The target is the cytochrome c oxidase copper chaperone from Agaricomycotina, possibly just one domain of it. The site is a largely helical surface where charged side chains border nonpolar ones, and the binder is a nanobody of 119 residues.

Target sequence: MSVVAKAGAPAAESCPMPAKNPLNPQGLKPCCACPQTKSERDDCFLRYDPSEAPSKCADVLQKHIACMRSYGFDV

Starting nanobody: QVQLVESGGGLVQPGGSLRLSCAASGFTLDDYVMYWVRQAPGKGPEWLSHMISSDDRTKYTDSVKGRFTISRDNAKNTLYLQMNSLKPDDTAVYYCVALHLFHPELKYWGQGTQVTVSS

Modelled complex:
């Protein structure tokens, strides 16, 4: 799976303010933090229909949420 | 207020084509998985296709693969389903469905648009 972000994302997404906090000292953008768990989440949601995805993907989603929260993102 | 409005349905002969639209308001498509689902008379809902908004990857059920194409236009905040080589078995109400990628228990359904394939 490619993790390359699309060109032409909305201006707010393409240039989010870098977080100035100790959890994200590098200033990673939300779209670029946690690429491995994002890929695993997206792969799972691609696999299942809307009736199954919430339950089948709960674990991979929680891993991605935990990783995002470790950078201080409010997800 | 989240709203999904489908349009573009109608009566078409076998072998014909239709393009369905799903206009979204109250959110941007970027945080969602977008689905097309149909319900034929006397049957349960059938998932047809979906698109992961972050990278535009798509999946199709086998019965429509090669005939139907899901796409979107972010500037218009609209999802599309191009349906080619239509068959009588494709007759159904077609719905778009949005599932939030961080809160997937929250599902939003459109009102549906009727597609009838008959000679």
């Amino acid at each position: 799976m490619s993790v390359v972000a699309k060109a032409g994302a909305p201006a707010a997404e393409s240039c989010p303010m870098p977080a100035k906090n100790p959890l994200n000292p590098q200033g990673l953008k939300p779209c670029c933090a946690c690429p491995q768990t994002k890929s695993e989440r997206d792969d799972c949601f691609l696999r299942y229909d809307p009736s199954e995805a919430p339950s089948k993907c709960a674990d991979v989603l929680q891993k991605h949420i935990a990783c995002m929260r470790s950078y201080g993102f409010d997800v | 207020q989240v709203q999904l409005v489908e349009s573009g349905g109608g009566l078409v002969q076998p072998g014909g084509s239709l393009r369905l639209s799903c206009a979204a308001s109250g959110f941007t498509l970027d945080d969602y998985v977008m689905y097309w689902v149909r319900q034929a008379p006397g049957k349960g809902p059938e998932w047809l296709s979906h698109m992961i908004s972050s990278d535009d990857r798509t999946k199709y059920t086998d019965s429509v693969k090669g005939r139907f194409t899901i796409s979107r236009d972010n500037a218009k905040n609209t999802l599309y389903l191009q349906m080619n080589s239509l068959k009588p078995d494709d007759t159904a109400v077609y719905y778009c469905v949005a599932l939030h990628l961080f809160h997937p228990e929250l599902k939003y359904w459109g009102q549906g648009t009727q597609v009838t394939v008959s000679s």

Numbering runs sequentially along each chain, not by an antibody scheme. All structures and effects here are computed predictions, and real binding may differ.

At the start, the binder's CDR2 lies along target D42, D43, F45 and L46. Its CDR3 reaches target R41, F45, P54, L61, H64, I65 and V75, while binder Y35 and W47 cover target D49 and P50. Each mutant is made from the working design, the best so far, and compared with it.

## Mutant 1: L99F

For the L99F mutant, binding probably deteriorates. In CDR3, leucine rests on target F45 and P54, whereas phenylalanine trades F45 for P50. Binder K107 also loses its hydrogen bond to the target P50 backbone. The rigid ring may fit this space poorly.

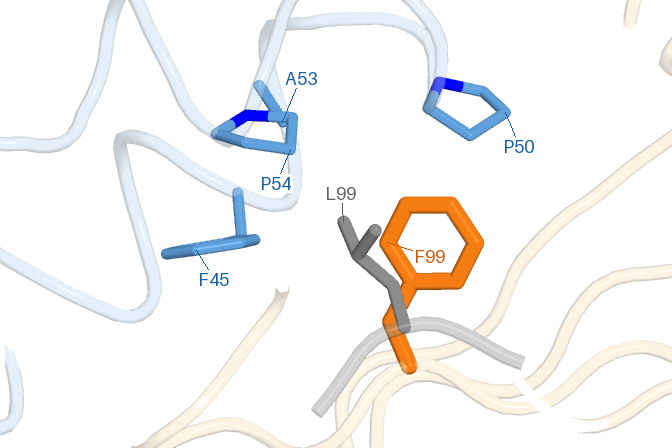
L99F near target F45, P50 and P54, with the old side chain gray, the new one orange and target residues blue. Each close-up shows one of several predicted models, with close polar atoms joined by dashes; a bond that most other predictions lack is treated as absent in the text.

## Mutant 2: Y35F + R57K + K107V

Let's talk about Y35F + R57K + K107V: predicted binding is about unchanged. In CDR2, K57 keeps arginine's salt bridge to target D43 and adds a hydrogen bond to S39. The pose shifts, and binder S54 and D55 engage target K38. Possibly offsetting this, F35 lets go of target D49, and V107 cannot make lysine's bond to the P50 backbone.

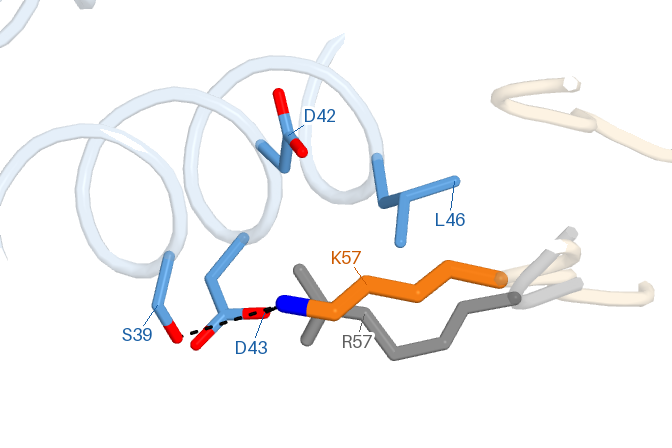
R57K near target S39, D43 and L46, with the old binder overlaid on the new pose.

## Mutant 3: L101P + P104G

With L101P + P104G included, the binder is expected to fall far behind the working design. L101 lay against target R41 and F45, and P104 against F45, P54 and L61. Their replacements only graze the target, and the pose moves. Both swaps also alter backbone freedom, which could reshape CDR3.

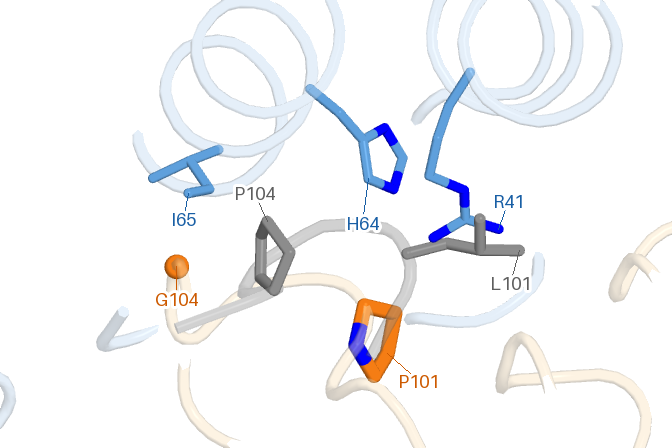
L101P + P104G near target R41, H64 and I65, with the old binder overlaid on the new pose.

## Mutant 4: T58L

Introduced into the working design, T58L produces no net change in predicted binding. Either side chain merely brushes target L46, so this CDR2 position seems peripheral. Binder S54 loses its hydrogen bond to target D42 at no apparent cost.

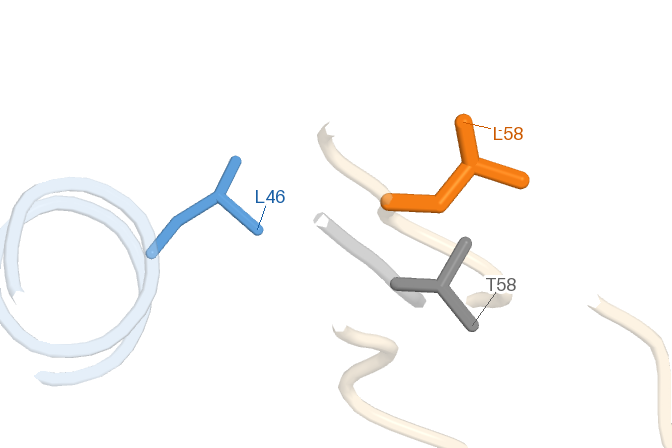
T58L beside target L46.

## Mutant 5: V33A + R57E + P104Y

For V33A + R57E + P104Y, binding probably deteriorates sharply. The complex cannot be placed reliably, so explanations rest on the old contacts. A33 offers less surface to target F45, E57 would face the like-charged target D43, and Y104 puts a large ring where a compact one sat.

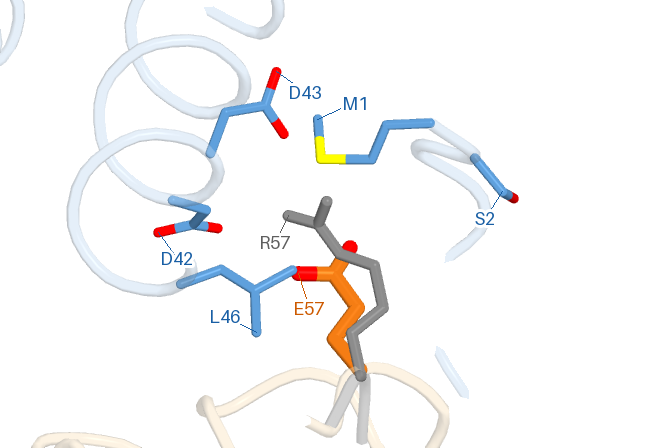
R57E near target D42, D43 and L46, with the mutant overlaid on the earlier pose.

## Mutant 6: L101I

Next is L101I, which leaves predicted binding about the same. Isoleucine holds on to target R41 but gives up F45, while binder L99 picks up target P50. An aliphatic side chain of leucine's size appears acceptable here.

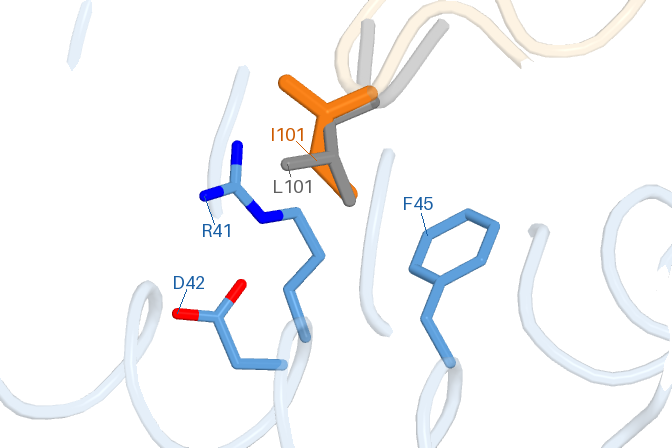
L101I near target R41, D42 and F45.

## Mutant 7: I52K + L101Y

Carrying I52K + L101Y, the binder is expected to underperform badly. No dependable pose emerges. I52 lay against target D42, F45 and L46, where a lysine charge may suit the acid but not its nonpolar neighbors. Tyrosine may also crowd the space by target R41.

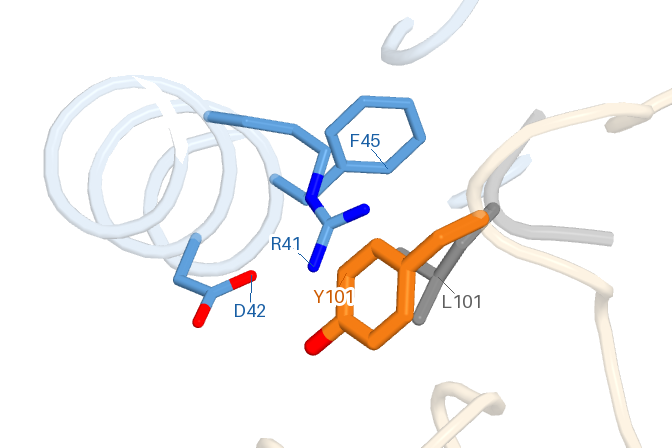
L101Y near target R41, D42 and F45.

## Mutant 8: R57K + L99Q

Added to the working design, R57K + L99Q produces a predicted gain in binding. K57 again bonds to target S39 and D43, and binder S54 and D55 again engage target K38. Q99 leaves target F45 and P54 for P50, whose backbone it hydrogen-bonds as binder K107 stops doing so. These polar links plausibly help, though neither swap is tested alone. Both enter the working design.

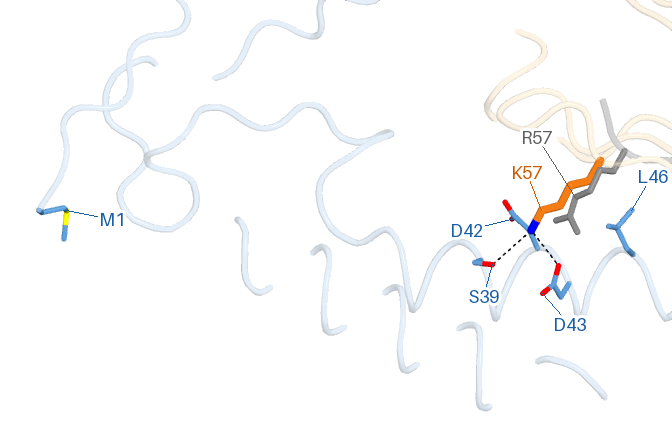
R57K near target S39, D42, D43 and L46.

## Mutant 9: S54V + K59V + P104I

For S54V + K59V + P104I, binding probably drops steeply. The CDR2 valines cannot replace the hydrogen bonds from S54 to target K38 and from K59 to the target R47 backbone. I104 keeps only P54 of proline's target partners, and binder K57 and Q99 lose hydrogen bonds too. The damage may have several sources.

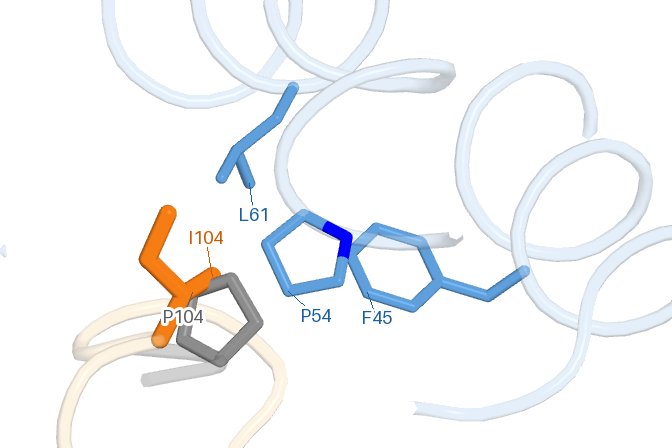
P104I near target F45, P54 and L61.

## Mutant 10: K59S + Q99R + F102L

Consider K59S + Q99R + F102L: it hurts predicted binding. S59 bonds to the target backbone at L46 instead of R47, and R99 keeps the bond to target P50. F102 spanned target H64, I65, M68 and V75, but leucine reaches only V75, and the pose shifts. Uncovering that patch is a plausible cost.

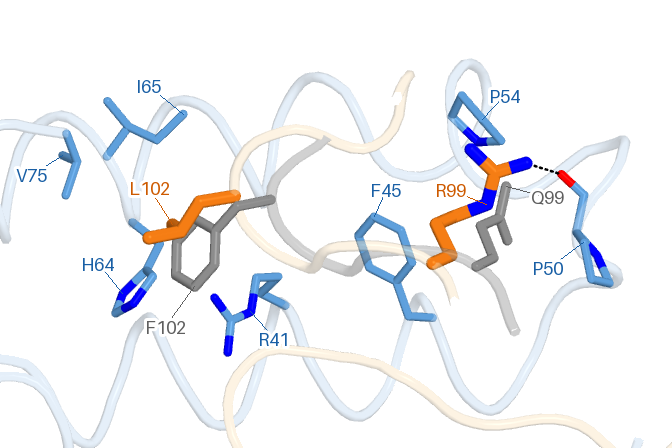
F102L + Q99R near target F45, P50, P54, H64, I65 and V75.

## Mutant 11: Y35P + P104A

As long as Y35P + P104A is included, the binder is expected to trail by a wide margin. P35 still meets target P50, but proline may disturb its strand. A104 retains target P54 while losing F45 and L61, and binder hydrogen bonds to target K38 and S39 disappear.

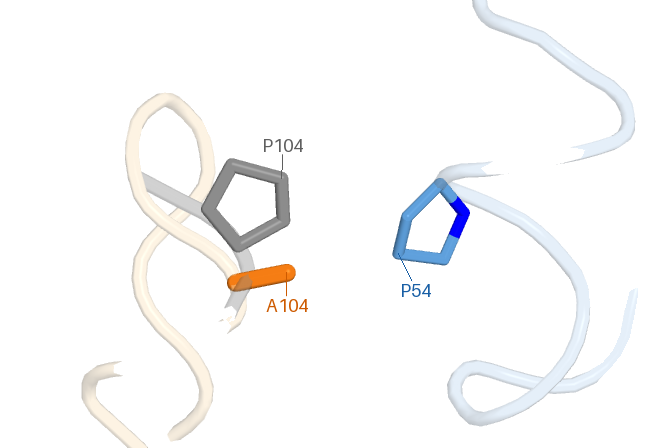
P104A beside target P54, with the old binder overlaid on the new pose.

## Mutant 12: Y35F + H50S + S54D

In the working design, Y35F + H50S + S54D produces a gain in modelled binding. F35 stays on target P50, while S50 gives up histidine's hydrogen bonds to the target F45 and L46 backbone. D54 turns a hydrogen bond with target K38 into a salt bridge, and binder Q99 gains target F45. The charge pairing may contribute, but it is not isolated. All three swaps carry forward.

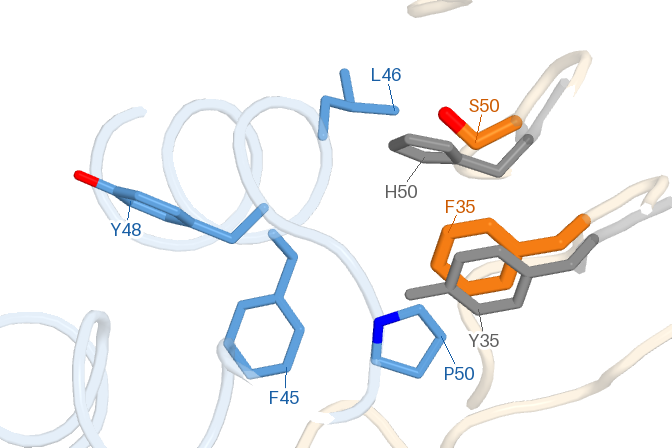
Y35F + H50S near target F45, L46, Y48 and P50.

## Mutant 13: L101F + E105K

For L101F + E105K, binding probably worsens greatly. F101 keeps leucine's target partners, R41 and F45, and K105 settles on target P54, which glutamate only skimmed. Binder F102 slips off target M68, but the contacts hardly explain so large a drop.

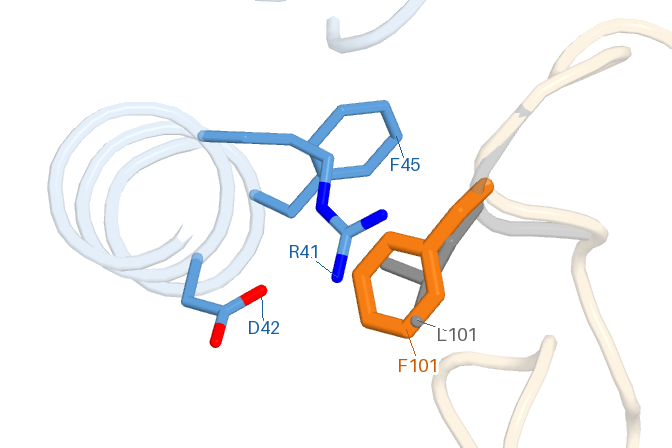
L101F near target R41, D42 and F45.

## Mutant 14: F35P + D55Y + L101V

Now F35P + D55Y + L101V: it hurts predicted binding severely. P35 and V101 keep their predecessors' target partners. Y55 forfeits aspartate's salt bridge to target K38 and finds no stable replacement. That loss, or strain from proline, could be responsible.

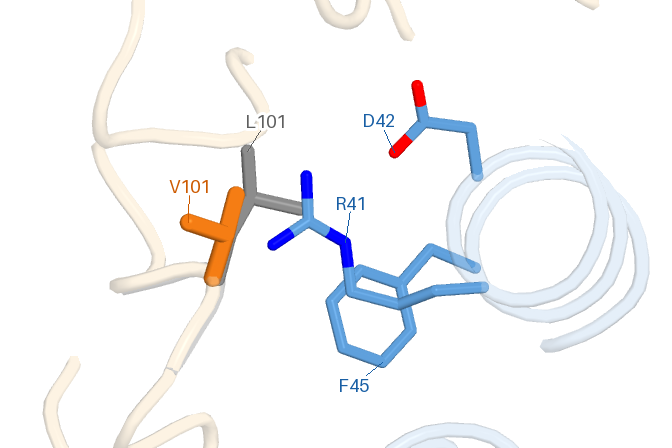
L101V near target R41, D42 and F45.

## Mutant 15: D54T + Q99A + F102Y

With D54T + Q99A + F102Y, the binder is expected to lag far behind the working design. T54 reduces the salt bridge with target K38 to a hydrogen bond, and A99 loses glutamine's hold on target F45 and P50. Y102 covers the same patch as phenylalanine and adds a hydrogen bond to target H64, so the other two swaps look more suspect.

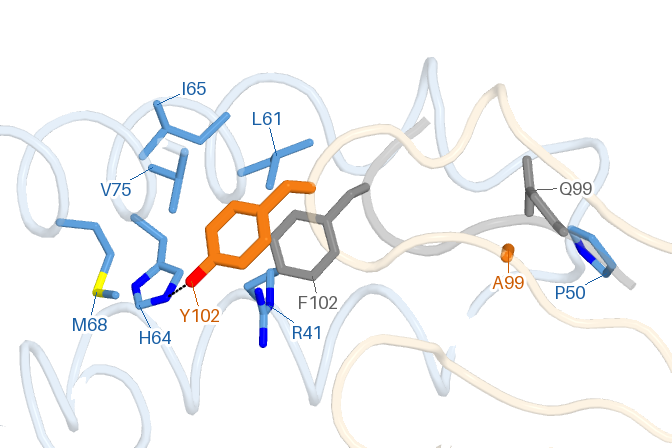
F102Y + Q99A near target P50, H64, I65, M68 and V75.

## Mutant 16: K107V

Introduced alone, K107V produces a predicted gain in binding and is kept. Both side chains lie against target P50, and binder K59 loses its bond to the target R47 backbone, so the contacts show no clear cause. With lysine no longer hydrogen-bonding here, a small nonpolar residue may suit the proline ring better.

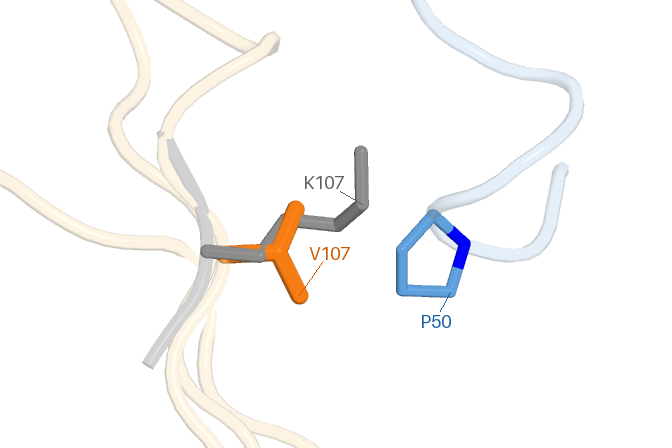
K107V beside target P50.

## Mutant 17: K59M

For K59M, binding probably persists unchanged. Lysine by now makes only glancing contact with target L46, as does methionine, so the charge seems dispensable. The working design keeps K59.

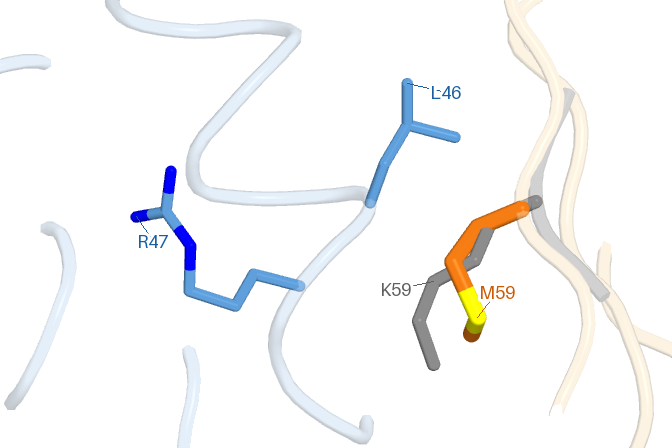
K59M near target L46 and R47.

## The resulting design

The best overall is mutant 16, carrying Y35F + H50S + S54D + R57K + L99Q + K107V. Its predicted binding is far better than the start's, and its interface is modelled with confidence.

Final nanobody: QVQLVESGGGLVQPGGSLRLSCAASGFTLDDYVMFWVRQAPGKGPEWLSSMISDDDKTKYTDSVKGRFTISRDNAKNTLYLQMNSLKPDDTAVYYCVAQHLFHPELVYWGQGTQVTVSS

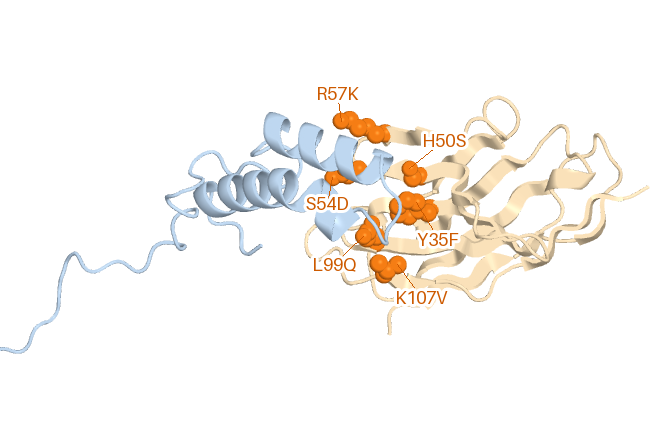
The final complex, with the target pale blue, the binder pale orange and side chains that differ from the start as orange spheres.

The predictions favor complementary charges in CDR2: aspartates at binder 54 and 55 for target K38, despite nearby D42, and lysine at 57 for target S39 and D43. They favor nonpolar cover beside these, with binder V33 on target F45, I52 on L46, and F35, W47 and V107 around P50.

In CDR3 they favor glutamine at 99 to bond the target P50 backbone, leucine or isoleucine at 101 against R41, an aromatic ring at 102 across H64, I65, M68 and V75, and proline at 104 against F45, P54 and L61. Binder positions 58 and 59 appear more forgiving.

The clearest swap to avoid is phenylalanine at 99. Replacing P104, removing the acids facing target K38, or placing proline at 35, lysine at 52, an acid at 57 or a ring at 101 also accompanies large predicted losses, though always alongside other swaps.